# A nanobody against the phosphoserine phosphatase SerB

The surface covered by this nanobody combined helices, a stretch of β-strand and the loops beside it. It belonged to SerB, a phosphoserine phosphatase from Lactobacillales, and the sequence used may represent just one domain. All structures and outcomes here were computational predictions, and none came from an experiment.

Target sequence: MKKVKGLLVMDVDSTLIMEEGIDLLGEEAGVGEQVASITERAMRGELDFEEALRERVALLKGLPETVLDTILGRIHFTPGAKELVAELHKRGYKVAVVSGGFHQTVDILAERLNLDYVKANHLEIINGKLTGRVLGE

Starting nanobody: QVKLQESGGGLVQPGESLTLSCAVSVRDASINGMGWYRQAPGKQREMVASIYSNGYINYLDSVKGRFTVSRDNTKNTVKLQMNSLKPEDTAIYYCNALVYRDGLSEKYWGQGTQVTVSS

The two are predicted to dock like this:
Amino acid sequence: MKKVKGLLVMDVDSTLIMEEGIDLLGEEAGVGEQVASITERAMRGELDFEEALRERVALLKGLPETVLDTILGRIHFTPGAKELVAELHKRGYKVAVVSGGFHQTVDILAERLNLDYVKANHLEIINGKLTGRVLGE
Amino acid sequence: QVKLQESGGGLVQPGESLTLSCAVSVRDASINGMGWYRQAPGKQREMVASIYSNGYINYLDSVKGRFTVSRDNTKNTVKLQMNSLKPEDTAIYYCNALVYRDGLSEKYWGQGTQVTVSS
């Protein structure tokens, strides 16, 4: 049993993957422009991070949860991401990711990269559809 | 506390089948995914099959069509049906659970069960 040397914490979007998950969801819902507008307002400081997240997710209300499978097929790992994680594990590190995305997709991507920990948001899904709400205060 | 209990490994001949089973128990948490990894001598541990709470299933390319993962959510049990076994499938197979608590998903591992496919 190897002793853990340390913990490396990384971002997912635009770091380990080439895409932004919320943007892909917005495109599938037909609200890409509205999502982009909210993101722009947040970048200008007009909304804090949590307010922007809630507003963008609200636009996804009614979207079938099968959309999550669709966007997983559109996501590409940054070249070398799997090799980086393997090397970090070889050196005795555990690897955690923090994402503004959602456990429903990020957990699957993390499994593909063999990551140790994931911290992300949680989409509320009832009867197979997104409710437009984020779970967990 | 998270507990994983594996069963079903063994020695078989090429072309035969095995079923692995793993019971996962958690307290004050939920399970976002369950699956199987394997590690052959001299190689790194690799994902074989994973099934997630939303029904998504992921397989290693070399086992697609031969292996089937399934989950019983009421018992938190994951099974791996391994058909048409080949010598290259020889490895220690580890049950894995992706446990969600307080916004964090964390991997937990079983002790491993040996699968040997001998000529």

Residues were numbered sequentially along each chain, not by an antibody scheme. Each step mutated the working design, meaning the best so far, and was compared with it. The starting nanobody had no reliably modelled position on SerB, so its residues had no assignable contacts.

## Positions across the binding loops

Step 1 made Asn54Lys/Ser105Tyr, replacing small polar residues in CDR2 and CDR3 with a cation and an aromatic ring. It ranked lower. The variant could not be placed reliably either, leaving no contacts to explain the result.

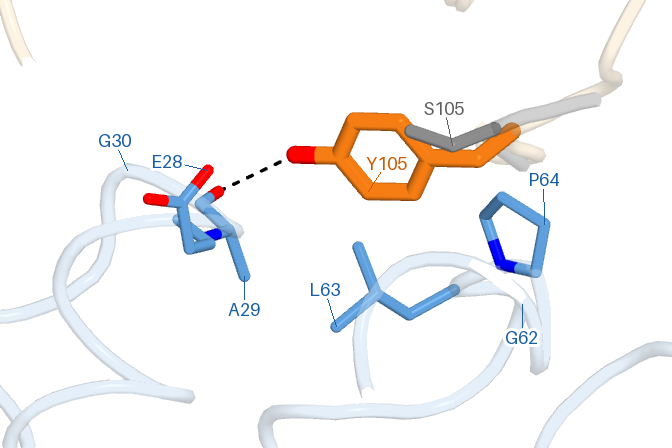
Ser105Tyr near target Glu28, Leu63 and Pro64, with the old binder laid onto the new pose, the old side chain gray, the new one orange and target residues blue. Here and below, any dashes link polar atoms that lie close in one sampled model; the text goes by what most predictions agree on, which may be fewer bonds.

Step 2, Asn32Arg/Glu106Trp, added positive charge to CDR1 and exchanged a CDR3 acid for a large ring. The pair was predicted to be harmful, and the binding mode remained uncertain.

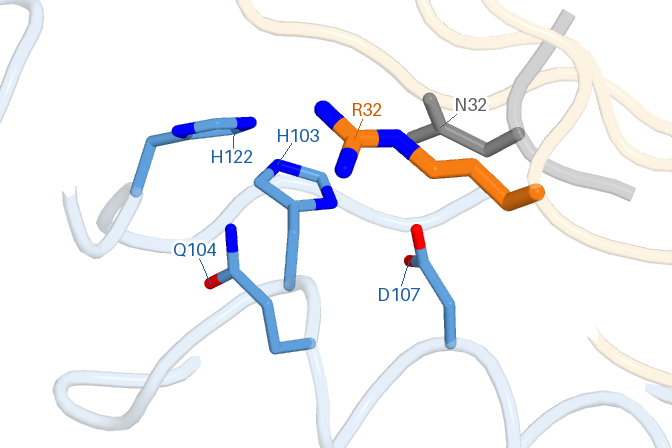
Asn32Arg with target His103, Gln104, Asp107 and His122.

Step 3 enlarged a CDR1 and a CDR3 residue through Gly33Arg/Tyr100Trp. This was expected to reduce affinity. Losing glycine can restrict a backbone, but no dependable complex was available to test that idea.

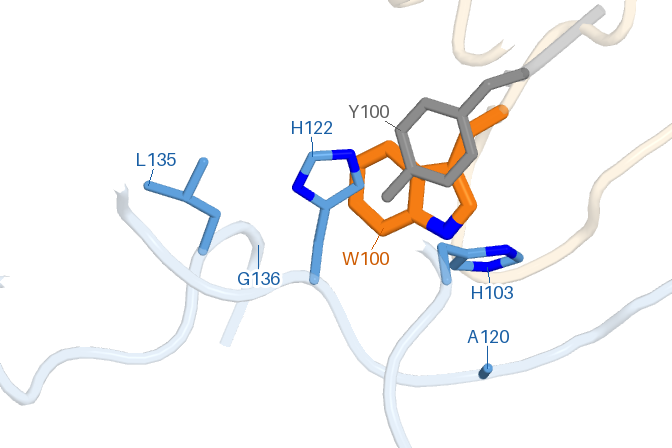
Tyr100Trp with target His103, Ala120 and His122.

In step 4, Ser53Asn/Lys107Asn placed amides in CDR2 and CDR3, removing a positive charge. The variant ranked lower, with no settled orientation on the target.

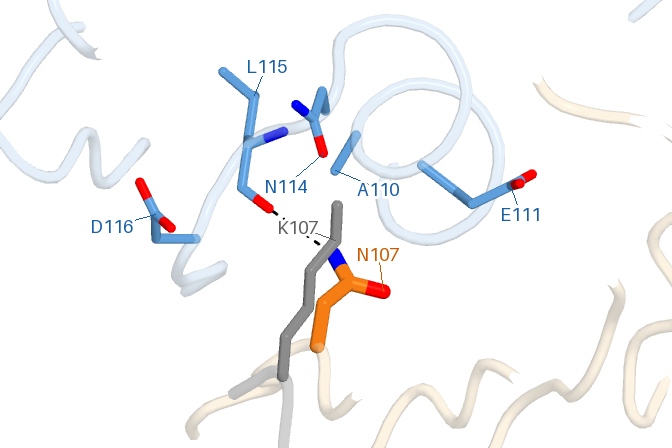
Lys107Asn with target Glu111, Asn114 and Asp116.

Step 5, Tyr52Arg/Tyr100His, traded tyrosines in CDR2 and CDR3 for more polar side chains. The prediction was that this would be harmful, and no interface could be defined.

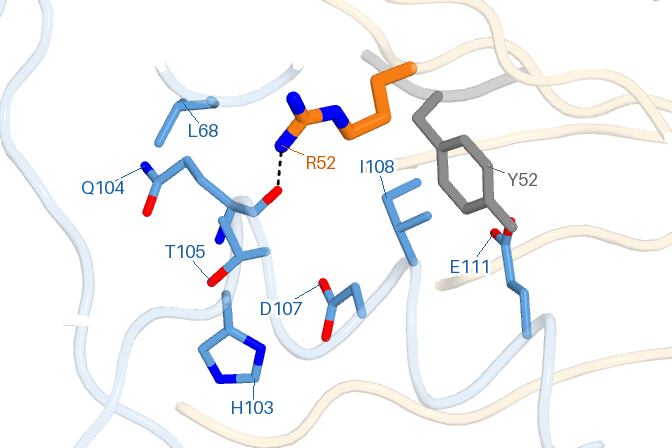
Tyr52Arg with target Asp107, Ile108 and Glu111.

## CDR3 and its neighbouring loops

Step 6 introduced long cations at small polar positions with Asn54Arg/Ser105Lys. Affinity was expected to fall, and the added charge brought no credible docking.

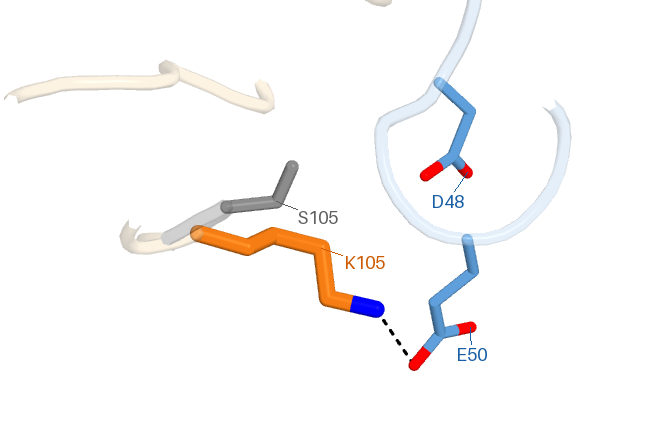
Ser105Lys near target Asp48 and Glu50, with the old binder laid onto the new pose.

Step 7, Asn32Lys/Ser105Tyr, paired a CDR1 cation with the CDR3 tyrosine tried earlier. It ranked below the working design, and its placement was too uncertain to suggest why.

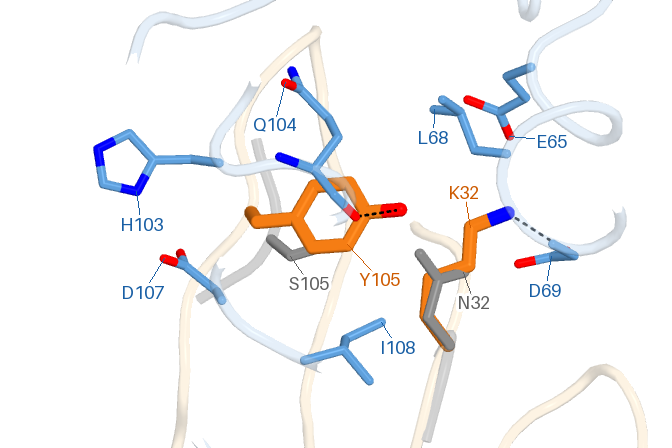
Asn32Lys/Ser105Tyr with target Asp69, His103 and Asp107, the old binder laid onto the new pose.

Step 8 changed adjacent CDR3 residues through Glu106Tyr/Lys107Arg, removing an acid while keeping a base. The pair was predicted to be harmful and yielded no trustworthy contacts.

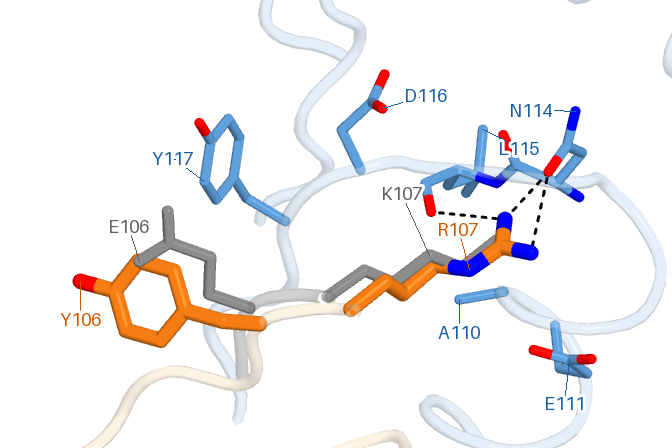
Glu106Tyr/Lys107Arg with target Glu111, Asp116 and Tyr117.

In step 9, Ser105Phe/Glu106Lys put a hydrophobic ring beside a charge reversal in CDR3. Expected affinity declined, and the complex stayed unresolved.

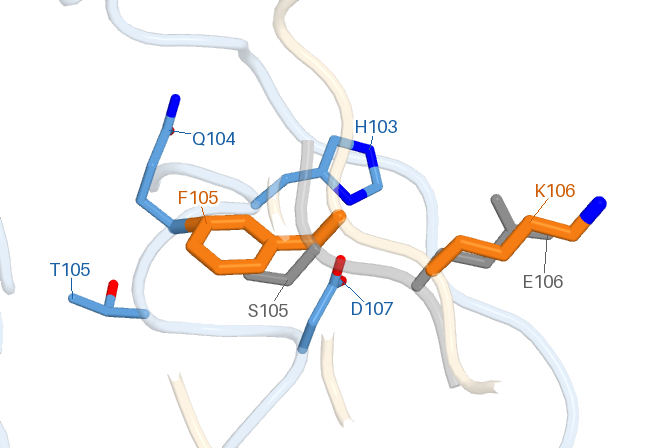
Ser105Phe/Glu106Lys with target His103, Gln104 and Asp107, the old binder laid onto the new pose.

## The flanks of CDR3 and CDR2

Step 10, Val99Ile/Lys107Asn, slightly enlarged a hydrophobic residue on one side of CDR3 and removed a charge on the other. It ranked lower and lacked a reliable pose, so the starting sequence remained the working design.

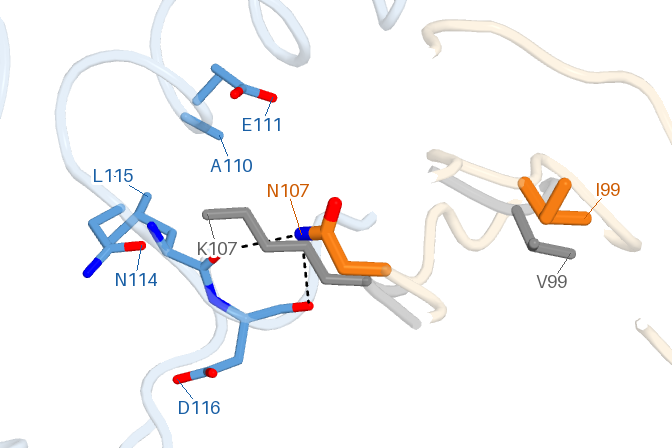
Val99Ile/Lys107Asn with target Glu111, Asn114 and Asp116.

Step 11, Tyr52Phe/Asn58Val, removed a hydroxyl and an amide from CDR2. It ranked far higher and became the working design. The nanobody now had a well-defined pose, in which Phe52 packed against target Ile108 and Glu111, and Val58 against target Arg112. Glutamate and arginine carry greasy carbon stems beneath their charged tips, so this helical face may have suited nonpolar partners that could be buried without needing hydrogen bonds. Neither mutation was tested alone.

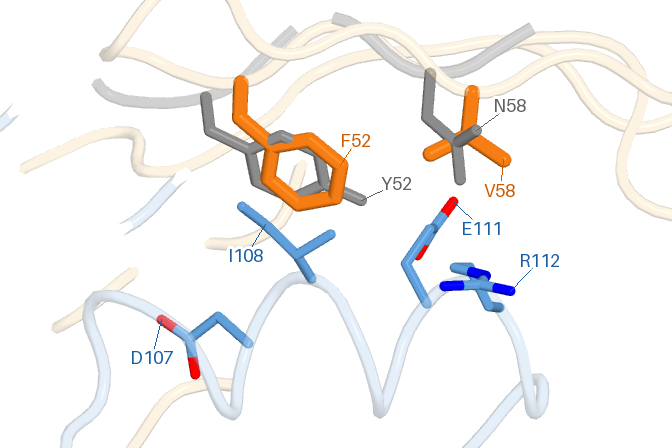
Tyr52Phe/Asn58Val with target Asp107, Ile108, Glu111 and Arg112.

## The target's strand and adjoining helices

Step 12 made Gly103Ser/Lys107Gln in CDR3. The backbone of binder Gly103 had hydrogen-bonded to target His103. Binder Lys107 had formed a salt bridge with target Glu111 and hydrogen bonds to target Asn114 and the backbone of Leu115. The pair was expected to reduce affinity sharply, and the defined pose was lost. A shorter, neutral glutamine may have failed to sustain the lysine's polar network, although this step could not separate the mutations.

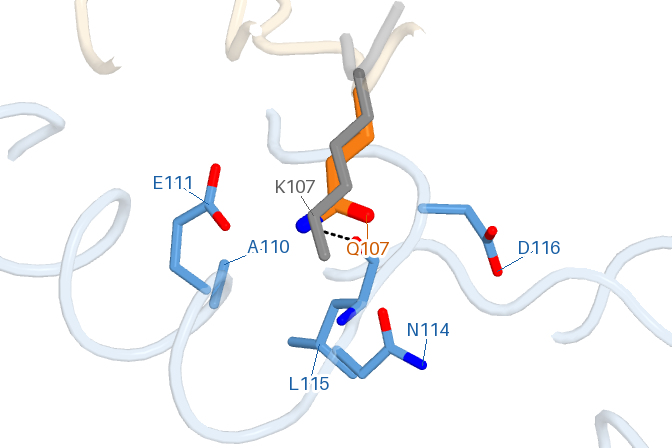
Lys107Gln with target Glu111, Asn114 and Leu115.

Step 13 made Tyr56Leu/Ser105Phe. Binder Tyr56 had rested on target Asp69, Leu72 and Ile108. Binder Ser105 had hydrogen-bonded to target His103 and Asp107, while lying against target Val118 and pairing backbones with it. The variant ranked far lower and could no longer be placed with confidence. Phenylalanine lacks serine's hydroxyl and may have crowded the strand pairing, while leucine may have covered less of the helices. Either could have contributed.

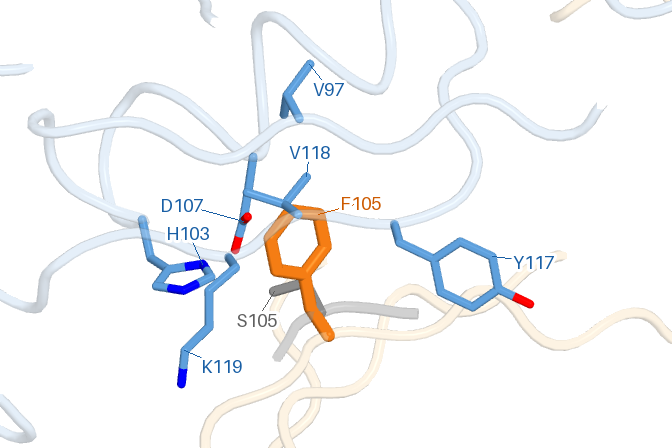
Ser105Phe with target His103, Asp107 and Val118, the variant laid onto the earlier design's pose.

Step 14 made Tyr100Gln/Gly103Ser. Binder Tyr100 had leaned on target His103 and His122, and binder Gly103 had its backbone bond to the former. The pair was predicted to be helpful and was carried forward. Gln100 retained the packing on His103. Ser103 kept the backbone bond, added a hydrogen bond to target Lys119 and paired backbones with target Ala120. Binder Leu104 also settled against Lys119, while binder Ser105 lost its bond to His103.

More extensive pairing along the target's strand plausibly outweighed these losses, though the credit belonged to both mutations together. The result also made Lys107Gln the likelier cause of the decline in step 12.

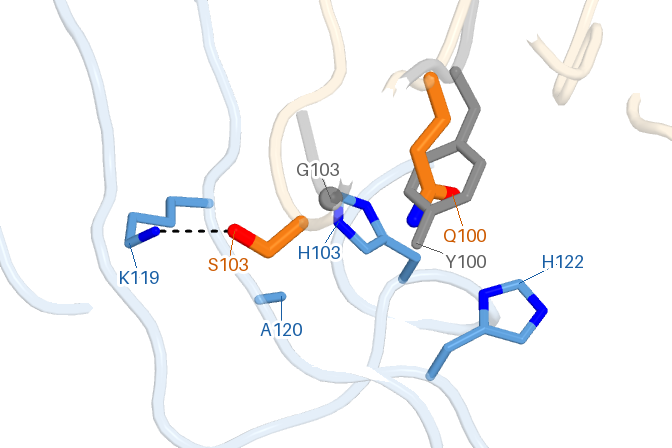
Tyr100Gln/Gly103Ser with target His103, Lys119, Ala120 and His122.

## Around target Asp107 and Glu111

Step 15 made Asn54Ser/Leu98Arg. Binder Asn54 had only grazed target Glu65, Asp69 and Ile108, and binder Leu98 had packed against target Asp107. The pair was expected to enhance affinity and entered the working design. Ser54 merely brushed Glu65. Arg98 kept the Asp107 packing, formed a salt bridge with target Glu111 and hydrogen-bonded to the backbone of target Leu115.

In the binder's framework, Tyr37 gained packing on target Asn114, and Gln44 met target Ala86 and bonded to its backbone. Binder Ser50 lost contact with Glu111, and binder Lys107 gave up its salt bridge there. Arginine probably suited this acidic spot because its stem could pack as leucine had while its tip reached polar partners, but its effect was not isolated from that of Ser54.

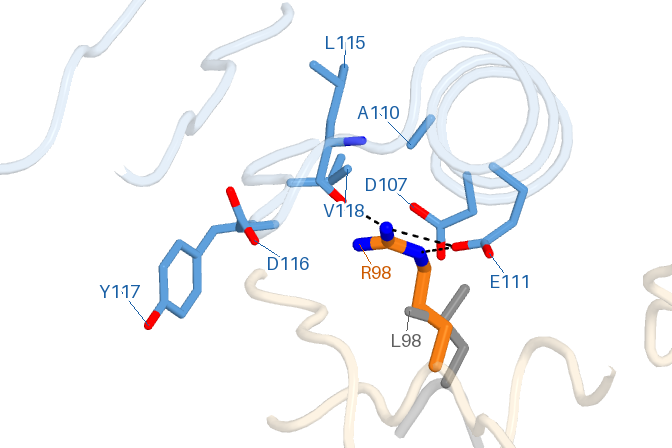
Leu98Arg with target Asp107, Glu111 and Leu115.

Step 16 made Tyr56Leu/Gln100Ser. Binder Tyr56 had spanned target Asp69, Leu72 and Ile108, and binder Gln100 had lain against target His103. The pair was predicted to be strongly harmful. Leu56 reached only Ile108, and Ser100 just skimmed target His122. Binder Phe52 lost packing on target Asp107, Val58 left target Arg112, and Gln44 lost its bond to target Ala86.

New bonds did not compensate: binder Asn96 and Lys107 engaged target Glu111, and the backbone of binder Asp102 reached His122. The smaller side chains probably left too much surface uncovered. Both variants containing Leu56 fared much worse, which suggested a need for the ring, although each carried another mutation.

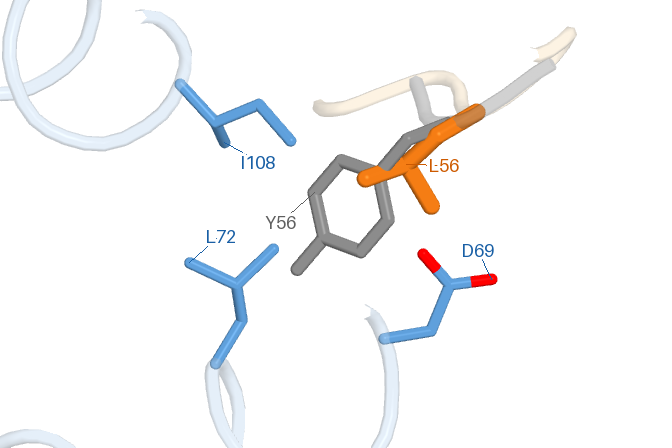
Tyr56Leu with target Asp69, Leu72 and Ile108.

Step 17 made Asn32Asp/Val58Lys. Binder Asn32 had hydrogen-bonded to target Asp107, and binder Val58 had packed against target Arg112. The variant ranked far lower. Asp32 now sat close to Asp107 and Lys58 close to Arg112, so repulsion between like charges was the probable cause, at either site or both. Binder Gln44 again lost its bond to target Ala86, and a restored salt bridge from binder Lys107 to target Glu111 did not offset the damage.

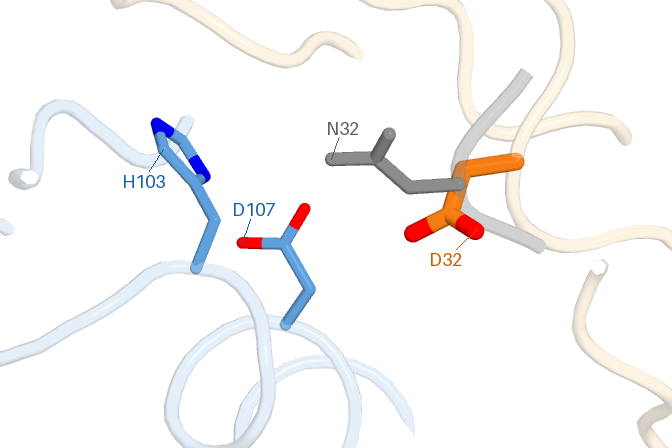
Asn32Asp with target His103 and Asp107.

## What this surface wanted

The best design came from step 15 and carried Tyr52Phe/Asn54Ser/Asn58Val/Leu98Arg/Tyr100Gln/Gly103Ser. It ranked far higher than the start and had a confidently predicted interface.

Final nanobody: QVKLQESGGGLVQPGESLTLSCAVSVRDASINGMGWYRQAPGKQREMVASIFSSGYIVYLDSVKGRFTVSRDNTKNTVKLQMNSLKPEDTAIYYCNARVQRDSLSEKYWGQGTQVTVSS

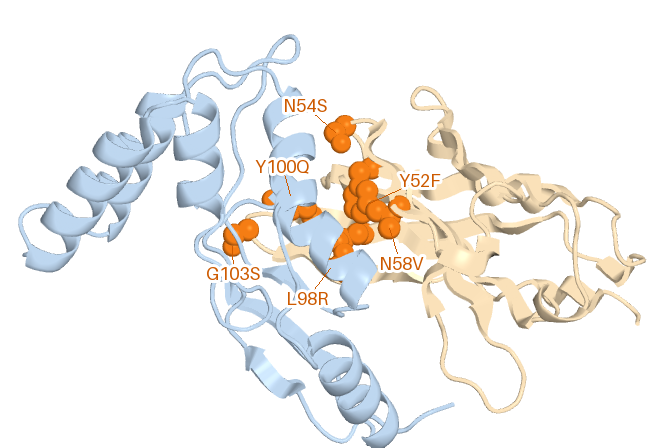
The whole final complex, with the target pale blue, the binder pale orange and side chains that differ from the start as orange spheres.

On the helices, the predictions favored nonpolar and aromatic cover: binder Phe52 over target Asp107, Ile108 and Glu111, binder Val58 against target Arg112, and binder Tyr56 across target Asp69, Leu72 and Ile108. Target Asp107 suited neutral hydrogen-bond donors, binder Asn32 and Ser105. Target Glu111 suited a long cation at binder position 98, supported by a hydrogen bond from framework Tyr37.

Along the strand and its flanking loops, the predictions favored CDR3 backbone pairing, with binder Ser103, Ser105 and Lys107 meeting target Ala120, Val118 and Asp116 respectively. That arrangement went with small polar side chains at binder positions 103 and 105, lysine at 107 bonding to target Asn114, and enough length at 100 to reach target His103.

The changes to avoid, all inferred from paired mutations, were an acid facing target Asp107, a base facing target Arg112, bulk at binder position 105, smaller side chains in place of binder Tyr56 or Gln100, and a neutral amide in place of binder Lys107.